# Fitting a minibinder to a MarR family regulator

How does a small helical protein grip a surface whose chemistry changes from one turn to the next? The target is a DNA-binding transcriptional regulator of the MarR family from Thermodesulfobacteriota, and its site mixes greasy side chains, charged groups and stretches of loop backbone. A binder has to displace water from this patchwork and offer something suitable in return.

The target's sequence: MEKLTENLQEPTLGQLLAQVSRLIGRHRQLKLASIGLHHAQGMILSLLCRNDGMSQMELGHALHIRPPTATNTLQRMERDGWIMRQRDPADHRLVRVYLSDKAKDFHEEIRLSFHELDQELNSILDAQERETLRACLEKVNDYLTATVVKHVVDEEIR

The starting minibinder, 92 residues long: MSREELKAALEKTFLNYHKVKSALFASGGEGDPGGSWAHAELFAQLRTILDEMAKEFSDDPKMQKLIKELKEALANGASFKVLFRIHDKIQQ

The two are predicted to dock like this:
């Protein structure tokens, strides 16, 4: 027992952050799958619950996905009865996307799929723990964002 | 919400949007549903705030033009330089 303890290596903070990030994504994926949705489809419905009638282009930008991926996802969702698409009569280049009656019936379930984890975290972490965790995560995020953005910009200007 | 409160909400949300979009750009955007989710949520919040501002500033044609410009710039995926320029004019 003592020898095994001496040889055990605790995960680094980076390893823990990576594992927690993957688990958060899996948690949301499983919840969406239970109502028959893939992750991108759930995000599209969540956006439309807030802003019905967004254009297909706007949805692509909001989700940070490429236009062919957005088109394919929306075509599948329309075929499955989640959304309706209509060309904007004022600007024929825009395709407007609207929630179907089916999607409206699932409105609360979709909304909760994106907020359920935060409710669970409130139950396992107290207010001080949440505030400290947020502050630490923001510091790490700001540092890595700045460091990686500088590297990407330097590579682009050669 | 008052005009001051709406401008404050816009400024706070816009700065958060910039931070999340910068982080998403830095990560490459691939395979990060958490980053995409945060970005999408802030994008939607900006639209909602701008819609409320359009109602609150209905008597201000200059503000109406700026709000419309920012909404169109967001919808078209404009660069942050463009977005900040319009935002700063709204806040003046």

All the structures and binding outcomes here come from computation, and none has been measured. Each mutant is made from, and compared with, the best binder so far, called the reference.

## Helices 3 and 1

What happens if we change alanine 75 to histidine, in the binder's third helix? Computed binding goes down, and the starting design remains the reference. Ala75 rests its methyl group against the target's Glu58, whereas the histidine cannot be placed with confidence. The ring may be too large for the spot, but without a reliable position that is only a guess.

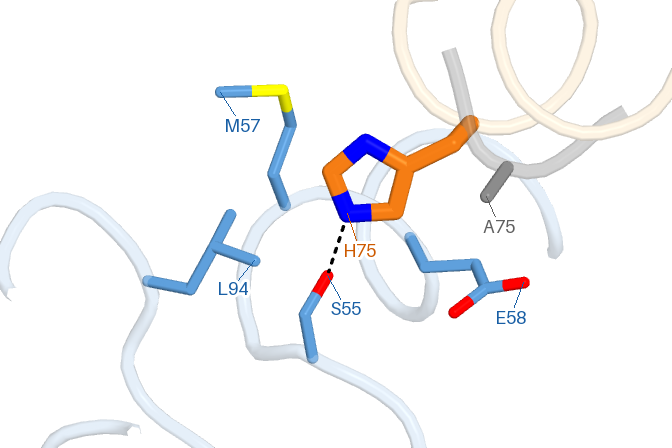
Binder alanine 75 to histidine, with the old side chain in gray, the new one in orange, and target residues including Met57 and Glu58 in blue. Only one of the repeated predictions is pictured each time, with dashes for its possible hydrogen bonds; some don't hold up in repeat predictions, and the text doesn't count them.

What about lysine 19 to alanine, in the first helix? This mutation is predicted to strengthen binding, and the mutant becomes the reference. Lys19 forms a salt bridge with the target's Asp142, while Ala19 lies against target Thr145 and Val148.

The contacts around it rearrange. Binder Leu15 reaches target Val149, binder Asn16 hydrogen-bonds to target Thr145, and binder Trp37 meets target Leu32. Meanwhile the binder's Ala23, Phe25 and Ala26 let go of the target's Thr145, Val152 and Val148, respectively. The short side chain seems to let the helix settle differently, a fit that may be worth more than the charge pair.

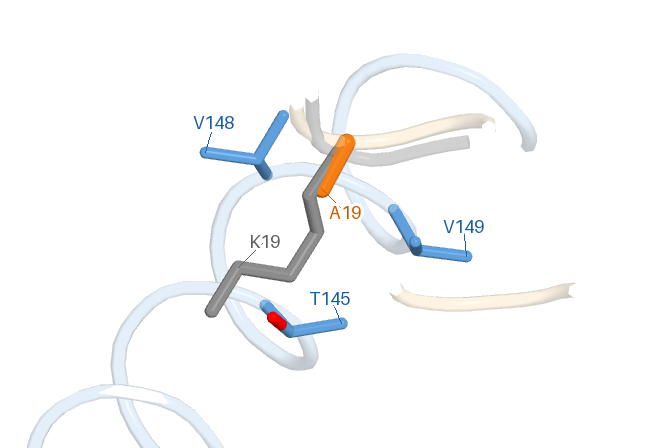
Binder lysine 19 to alanine beside target Thr145, Val148 and Val149, with the old binder laid onto the new pose.

## Helices 2 and 1

Does changing arginine 47 to glutamine, in the second helix, make a difference? Predicted binding stays about the same, so the arginine is kept. Arg47 touches the target's Asn51, Met54 and Glu58, with a hydrogen bond to the first and a salt bridge to the last. Gln47 only grazes Glu58. The contacts do not explain why losing so much costs so little, although polar pairs often barely repay the price of shedding their water.

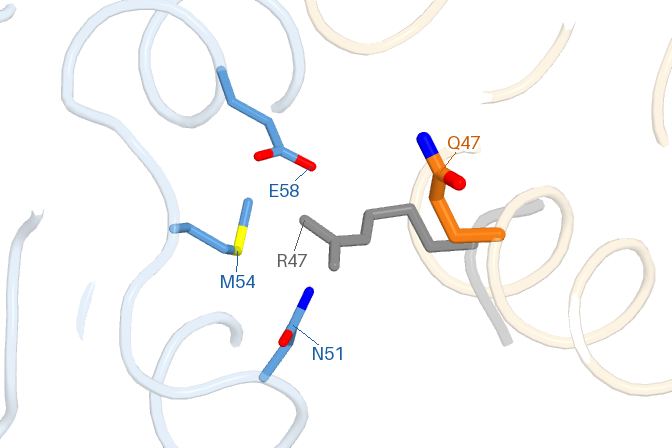
Binder arginine 47 to glutamine, with target Asn51, Met54 and Glu58.

Back on the first helix, what should we expect from histidine 18 to valine? Computed binding goes up by a large margin, and this mutant takes over as the reference. His18 has no stable partner on the target, but Val18 nestles against the target's Val149 and Val152. Binder Trp37 loses its contact with target Ser46 along the way. The likely source of the gain is hydrophobic burial, as a compact nonpolar side chain replaces a polar ring and shields the target's valines from water.

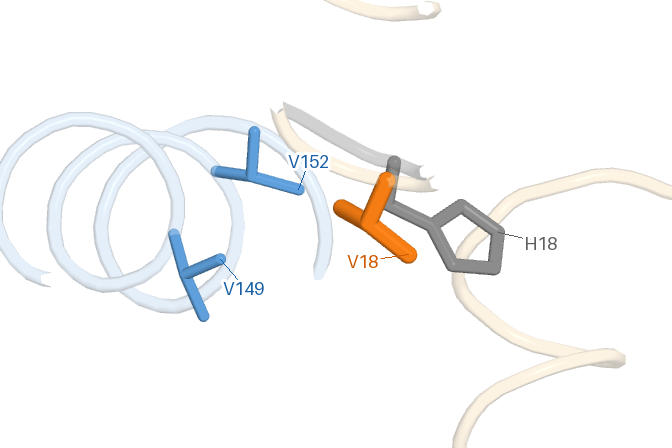
Binder histidine 18 to valine, with target Val149 and Val152.

## Around the target's loop

How does histidine 39 to phenylalanine fare in the binder's second helix? It is expected neither to help nor to hurt, and it is set aside. The binder's His39 hydrogen-bonds to the backbone of target Ala62 and leans on both Ala62 and target His64. Phenylalanine keeps those neighbors but cannot make the bond. Elsewhere, binder Glu30 gains a salt bridge with target Arg66 and binder Pro33 meets target Gln29, so the lost bond may be either unimportant or compensated.

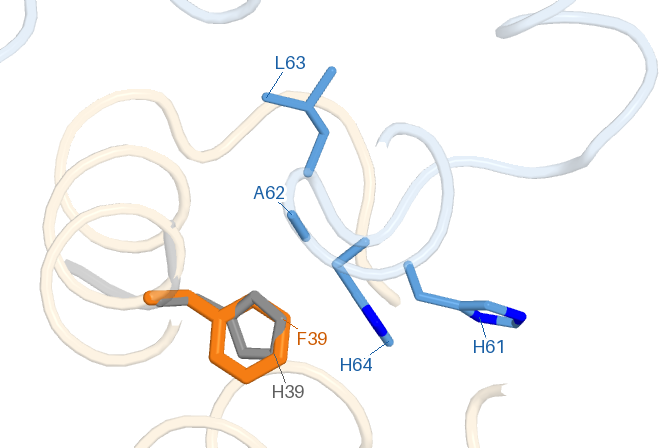
Binder histidine 39 to phenylalanine, with target His61, Ala62, Leu63 and His64.

Suppose we shorten a side chain in the binder's own loop, glutamate 30 to aspartate: what then? Computed binding hardly moves, and the glutamate stays. In the reference, Glu30 only brushes the target's Ile65, Arg66 and Thr69, and Asp30 is just as lightly engaged with target His64 and Ile65. Binder Pro33 also slips off the target's His39. With the charge preserved and the contacts so light, there is probably little at stake.

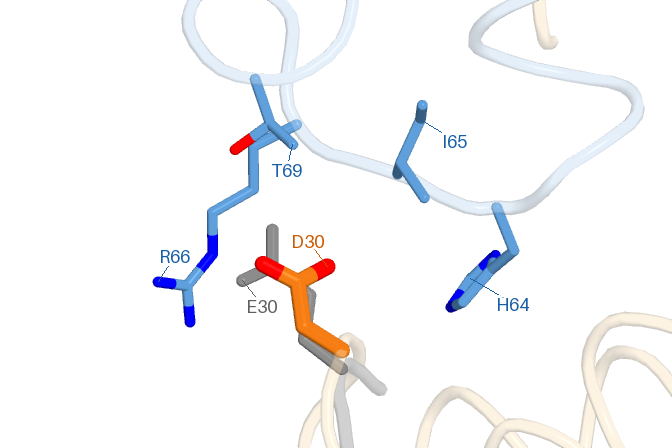
Binder glutamate 30 to aspartate, with target His64, Ile65, Arg66 and Thr69.

## Helix 1 opposite the target's Thr145

What does alanine 19 to isoleucine do? It is predicted to weaken binding greatly, so the reference keeps its alanine. Ile19 still touches the target's Thr145 and Val148 and adds target Val149, so the contacts alone would not warn us. A reasonable inference is that the helices lie too close here to take a branched side chain comfortably. Touching more residues need not mean fitting better.

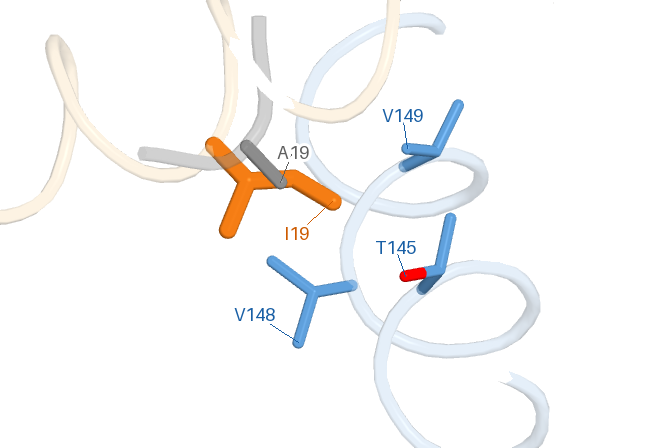
Binder alanine 19 to isoleucine, with target Thr145, Val148 and Val149.

And if we pair lysine 12 to histidine with alanine 19 to tyrosine, both on the first helix? Computed binding goes down steeply, and neither mutation is carried forward. Binder position 12 makes only glancing contact with target Asp142, before and after. Tyr19 meets the same target residues as alanine, Thr145 and Val148, with a far bulkier group. We cannot separate the two effects, but crowding at position 19 would agree with the lysine and isoleucine results.

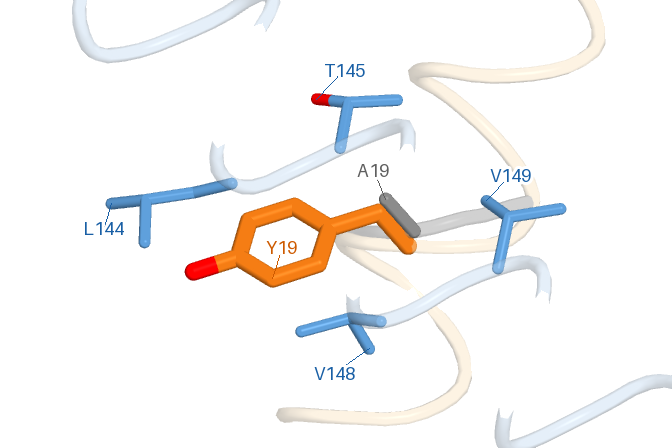
Binder alanine 19 to tyrosine, with target Leu144, Thr145, Val148 and Val149.

## Helix 2 and its surroundings

With Val18 now in the binder, how does arginine 47 to glutamine compare? Once again the modelled binding is about level, and the reference stands. Arg47 contacts target Asn51 and forms its salt bridge with target Glu58, whereas the shorter, neutral glutamine scarcely reaches Glu58. Seeing this in two backgrounds suggests that the bridge adds little overall.

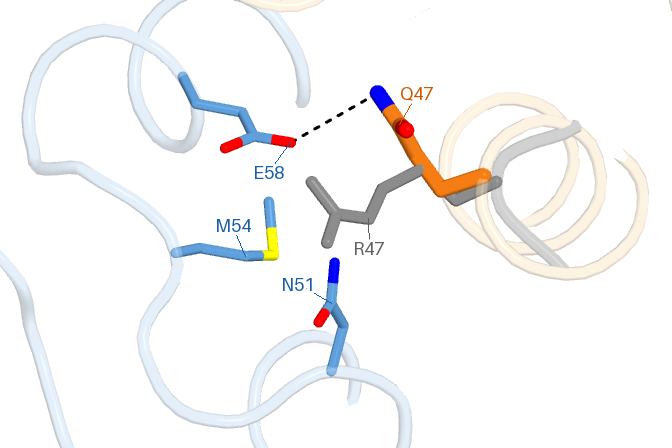
Binder arginine 47 to glutamine, shown near target Asn51, Met54 and Glu58.

What follows from histidine 39 to tyrosine in the binder? No real change in binding is predicted, so histidine remains. The hydrogen bond moves from the backbone of target Ala62 to that of target His61, and the ring adds target Leu63 to its contacts with Ala62 and His64. Binder Pro33, however, loses touch with the target's His39. It looks like an even trade.

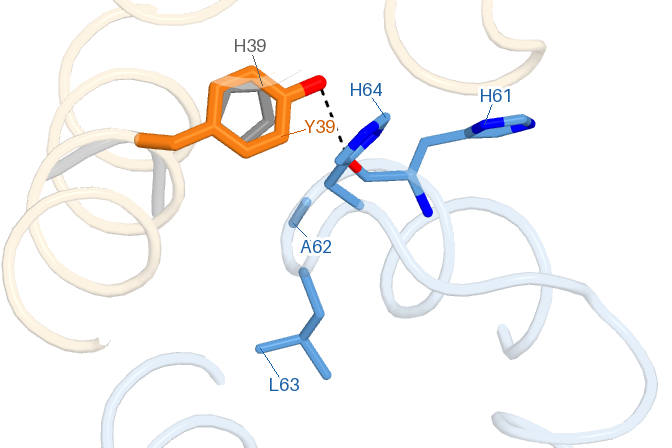
Binder histidine 39 to tyrosine, with target His61, Ala62, Leu63 and His64.

And histidine 39 to leucine, which leaves that binder position without a ring? Computed binding holds steady, and the mutation is not adopted. Leu39 still sits against target Ala62 and His64, without the side-chain hydrogen bond. The binder's Lys21, Ser36 and Ala40 gain hydrogen bonds to the target backbone at His61, Leu63 and Ala62, respectively, while binder Arg47 lies less snugly on target Glu58. This stretch of backbone can apparently be satisfied in several ways.

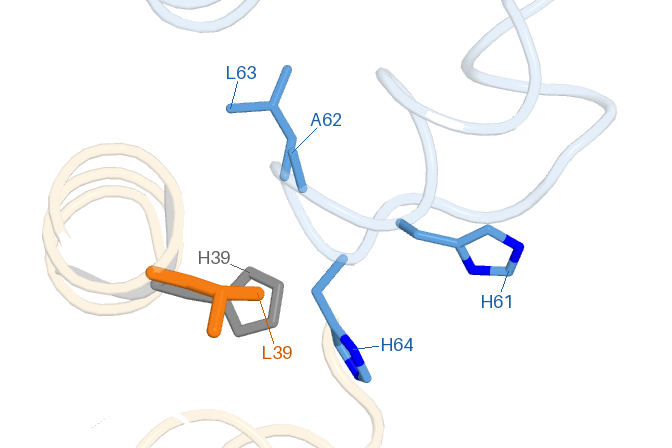
Binder histidine 39 to leucine, with target His61, Ala62, Leu63 and His64.

What if phenylalanine 25 to asparagine, in the first helix, comes together with serine 36 to glutamine, in the second? The pair is expected to help, and both mutations enter the reference. Phe25 lies against the target's His64, and Asn25 hydrogen-bonds to it instead. Gln36 touches target Met43, as the serine does. Binder Ala40 also gains a backbone-to-backbone hydrogen bond with target Ala62, and binder Arg47 loses its close fit against target Glu58.

An amide can donate or accept a hydrogen bond, which makes it a plausible partner for histidine. Still, neither mutation is tested alone, so the credit belongs to the pair.

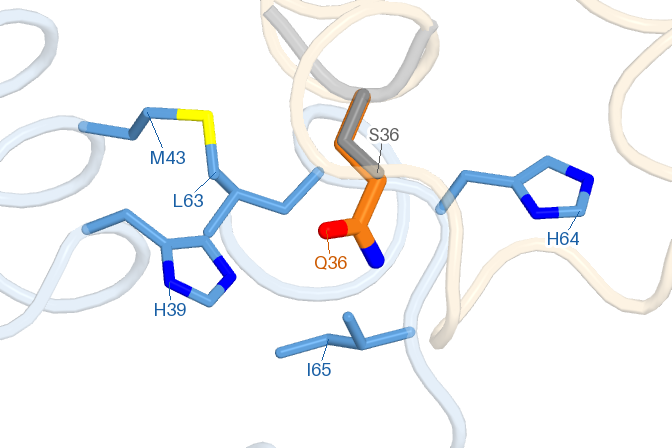
Binder serine 36 to glutamine, with target residues including His39, Met43 and His64.

Farther along the second helix, what comes of alanine 44 to leucine? Predicted binding is essentially unchanged, and alanine is retained. Ala44 touches the target's Arg50, and leucine keeps that contact while extending to the target's Leu47. There seems to be room for a larger side chain here, though the added contact brings no clear reward.

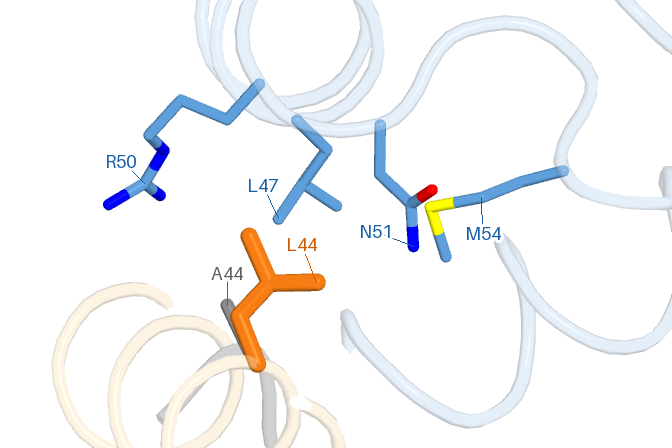
Binder alanine 44 to leucine, with target Leu47, Arg50, Asn51 and Met54.

## Around the target's Glu58

How does the third helix respond to asparagine 76 to threonine? The mutant roughly ties with the reference in computed binding and is not kept. Both residues hydrogen-bond to target His61 through their own backbone, which may be why the side chain matters little. Thr76 adds a contact with target Met57. Elsewhere, binder Gln36 bonds to the backbone of target Leu63 and binder Arg47 settles back against target Glu58, while binder Glu30 loses a hydrogen bond to target Thr69.

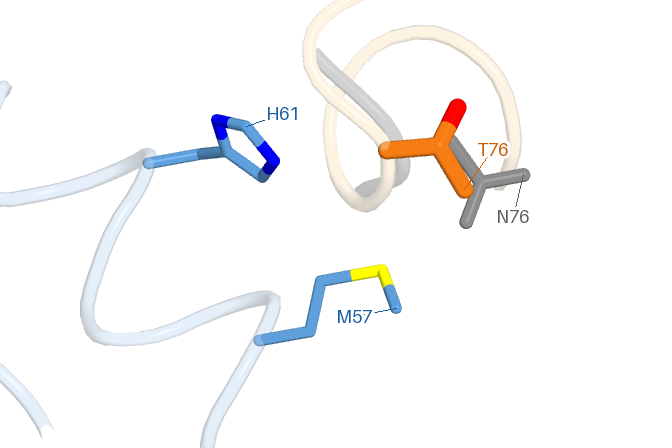
Binder asparagine 76 to threonine, with target Met57 and His61.

What happens when charge gives way to hydrocarbon, with arginine 47 to leucine? Binding is predicted to be much the same, and arginine stays. Leucine gives up the salt bridge and only skims the target's Asn51 and Glu58. Binder Gln36 gains a bond to the backbone of target Leu63, and binder Trp37 both touches and hydrogen-bonds to the target's His39, while the backbone bond between binder Ala40 and target Ala62 disappears. These shifts may cancel out.

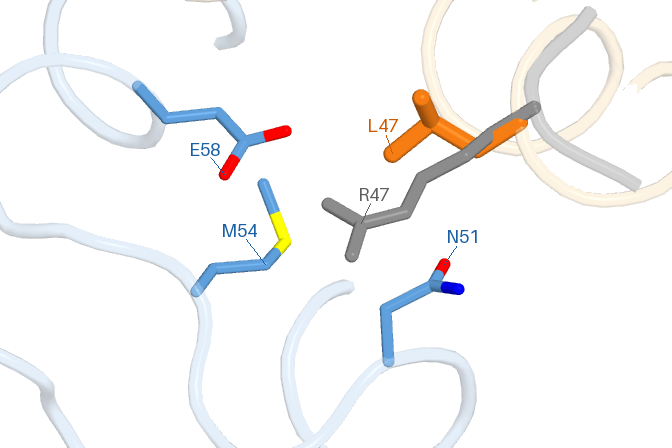
Binder arginine 47 to leucine, with target Asn51, Met54 and Glu58.

Where does arginine 47 to tyrosine land? Computed binding is again about level, leaving the reference as it is. Tyr47 lies against target Glu58 and offers it a hydrogen bond in place of the salt bridge. Binder Phe43 loses contact with that glutamate, and binder Glu30 loses its bond to target Thr69. Since charged, polar, aliphatic and aromatic residues all fare alike, binder position 47 appears permissive.

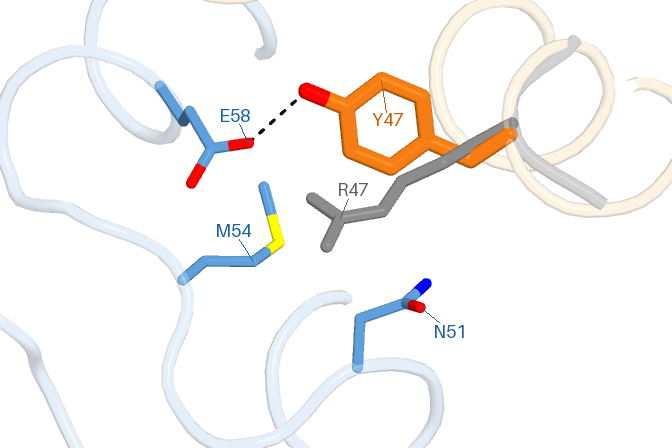
Binder arginine 47 to tyrosine, with target Asn51, Met54 and Glu58.

## The early turns of helix 2

What is the effect of proline 33 to histidine? It makes no appreciable difference to predicted binding, and proline is kept. Either ring rests against the target's His39, and the mutant lacks the hydrogen bond from binder Glu30 to target Thr69. Histidine's polar nitrogens seem to find no new partner that would set it apart.

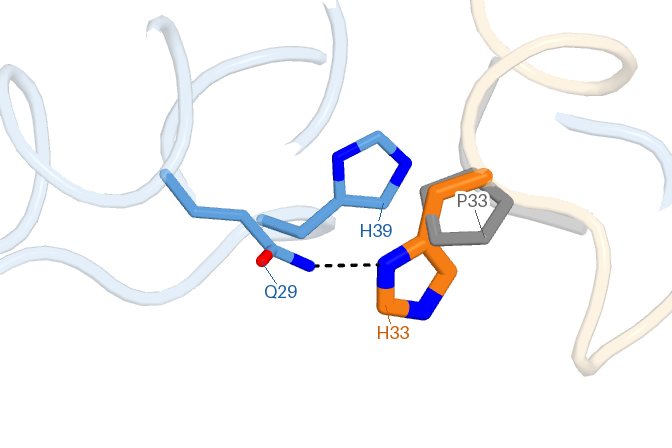
Binder proline 33 to histidine, with target Gln29 and His39.

With Asn25 and Gln36 in the binder, how does histidine 39 to leucine perform? Computed binding stays about where it is, and so does the reference. Leucine again keeps the contacts with target Ala62 and His64 and drops the hydrogen bond to the target backbone. Target His64 now bonds to binder Lys21 instead of binder Asn25, and binder Gln36 bonds to the backbone of target Leu63. The polar groups appear able to swap partners at little cost.

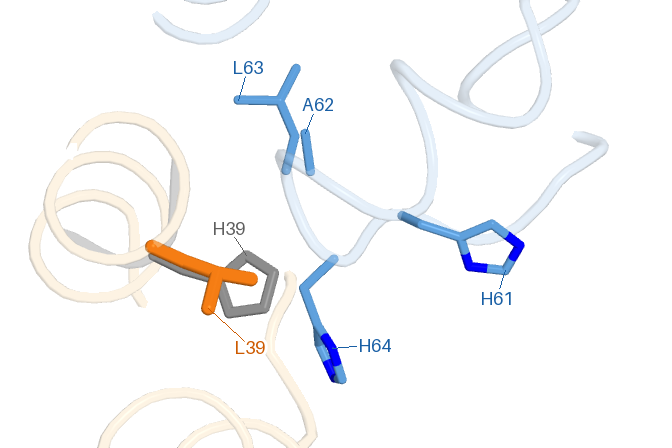
Binder histidine 39 to leucine, shown beside target His61 through His64.

## The whole interface

The best design combines histidine 18 to valine, lysine 19 to alanine, phenylalanine 25 to asparagine and serine 36 to glutamine. It is predicted to bind far better than the start, and its interface is modelled with confidence.

Its sequence: MSREELKAALEKTFLNYVAVKSALNASGGEGDPGGQWAHAELFAQLRTILDEMAKEFSDDPKMQKLIKELKEALANGASFKVLFRIHDKIQQ

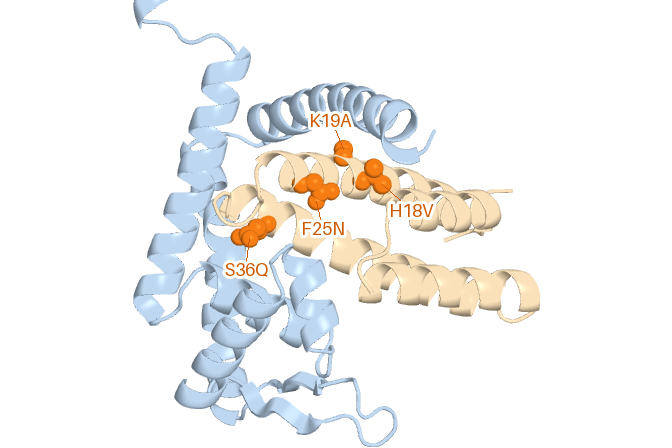
The whole final complex, with the target in pale blue, the binder in pale orange and the side chains that differ from the start as orange spheres.

So what does this target want from a binder? The predictions favor a close, nonpolar fit against the target helix bearing Thr145, Val148, Val149 and Val152. That means a compact hydrophobic residue such as valine at binder position 18, and a very small one, alanine, at 19. The binder's Leu15, Phe80 and Phe84 extend this greasy contact as far as target Ile157. On the second helix, binder Trp37 meets target Arg28 and Phe114, and binder Glu41 pairs with target Arg50, though no mutant tests these supporting residues.

Near the target's His64 and Met43, the predictions favor binder Asn25 and Gln36 taken together. They are indifferent to the substitutions tried at binder positions 30, 33, 39, 44, 47 and 76, even when a hydrogen bond or salt bridge is lost. What they advise against is histidine at binder position 18 or 75 and, above all, a long or bulky side chain at 19, where the helices seem to need to lie close.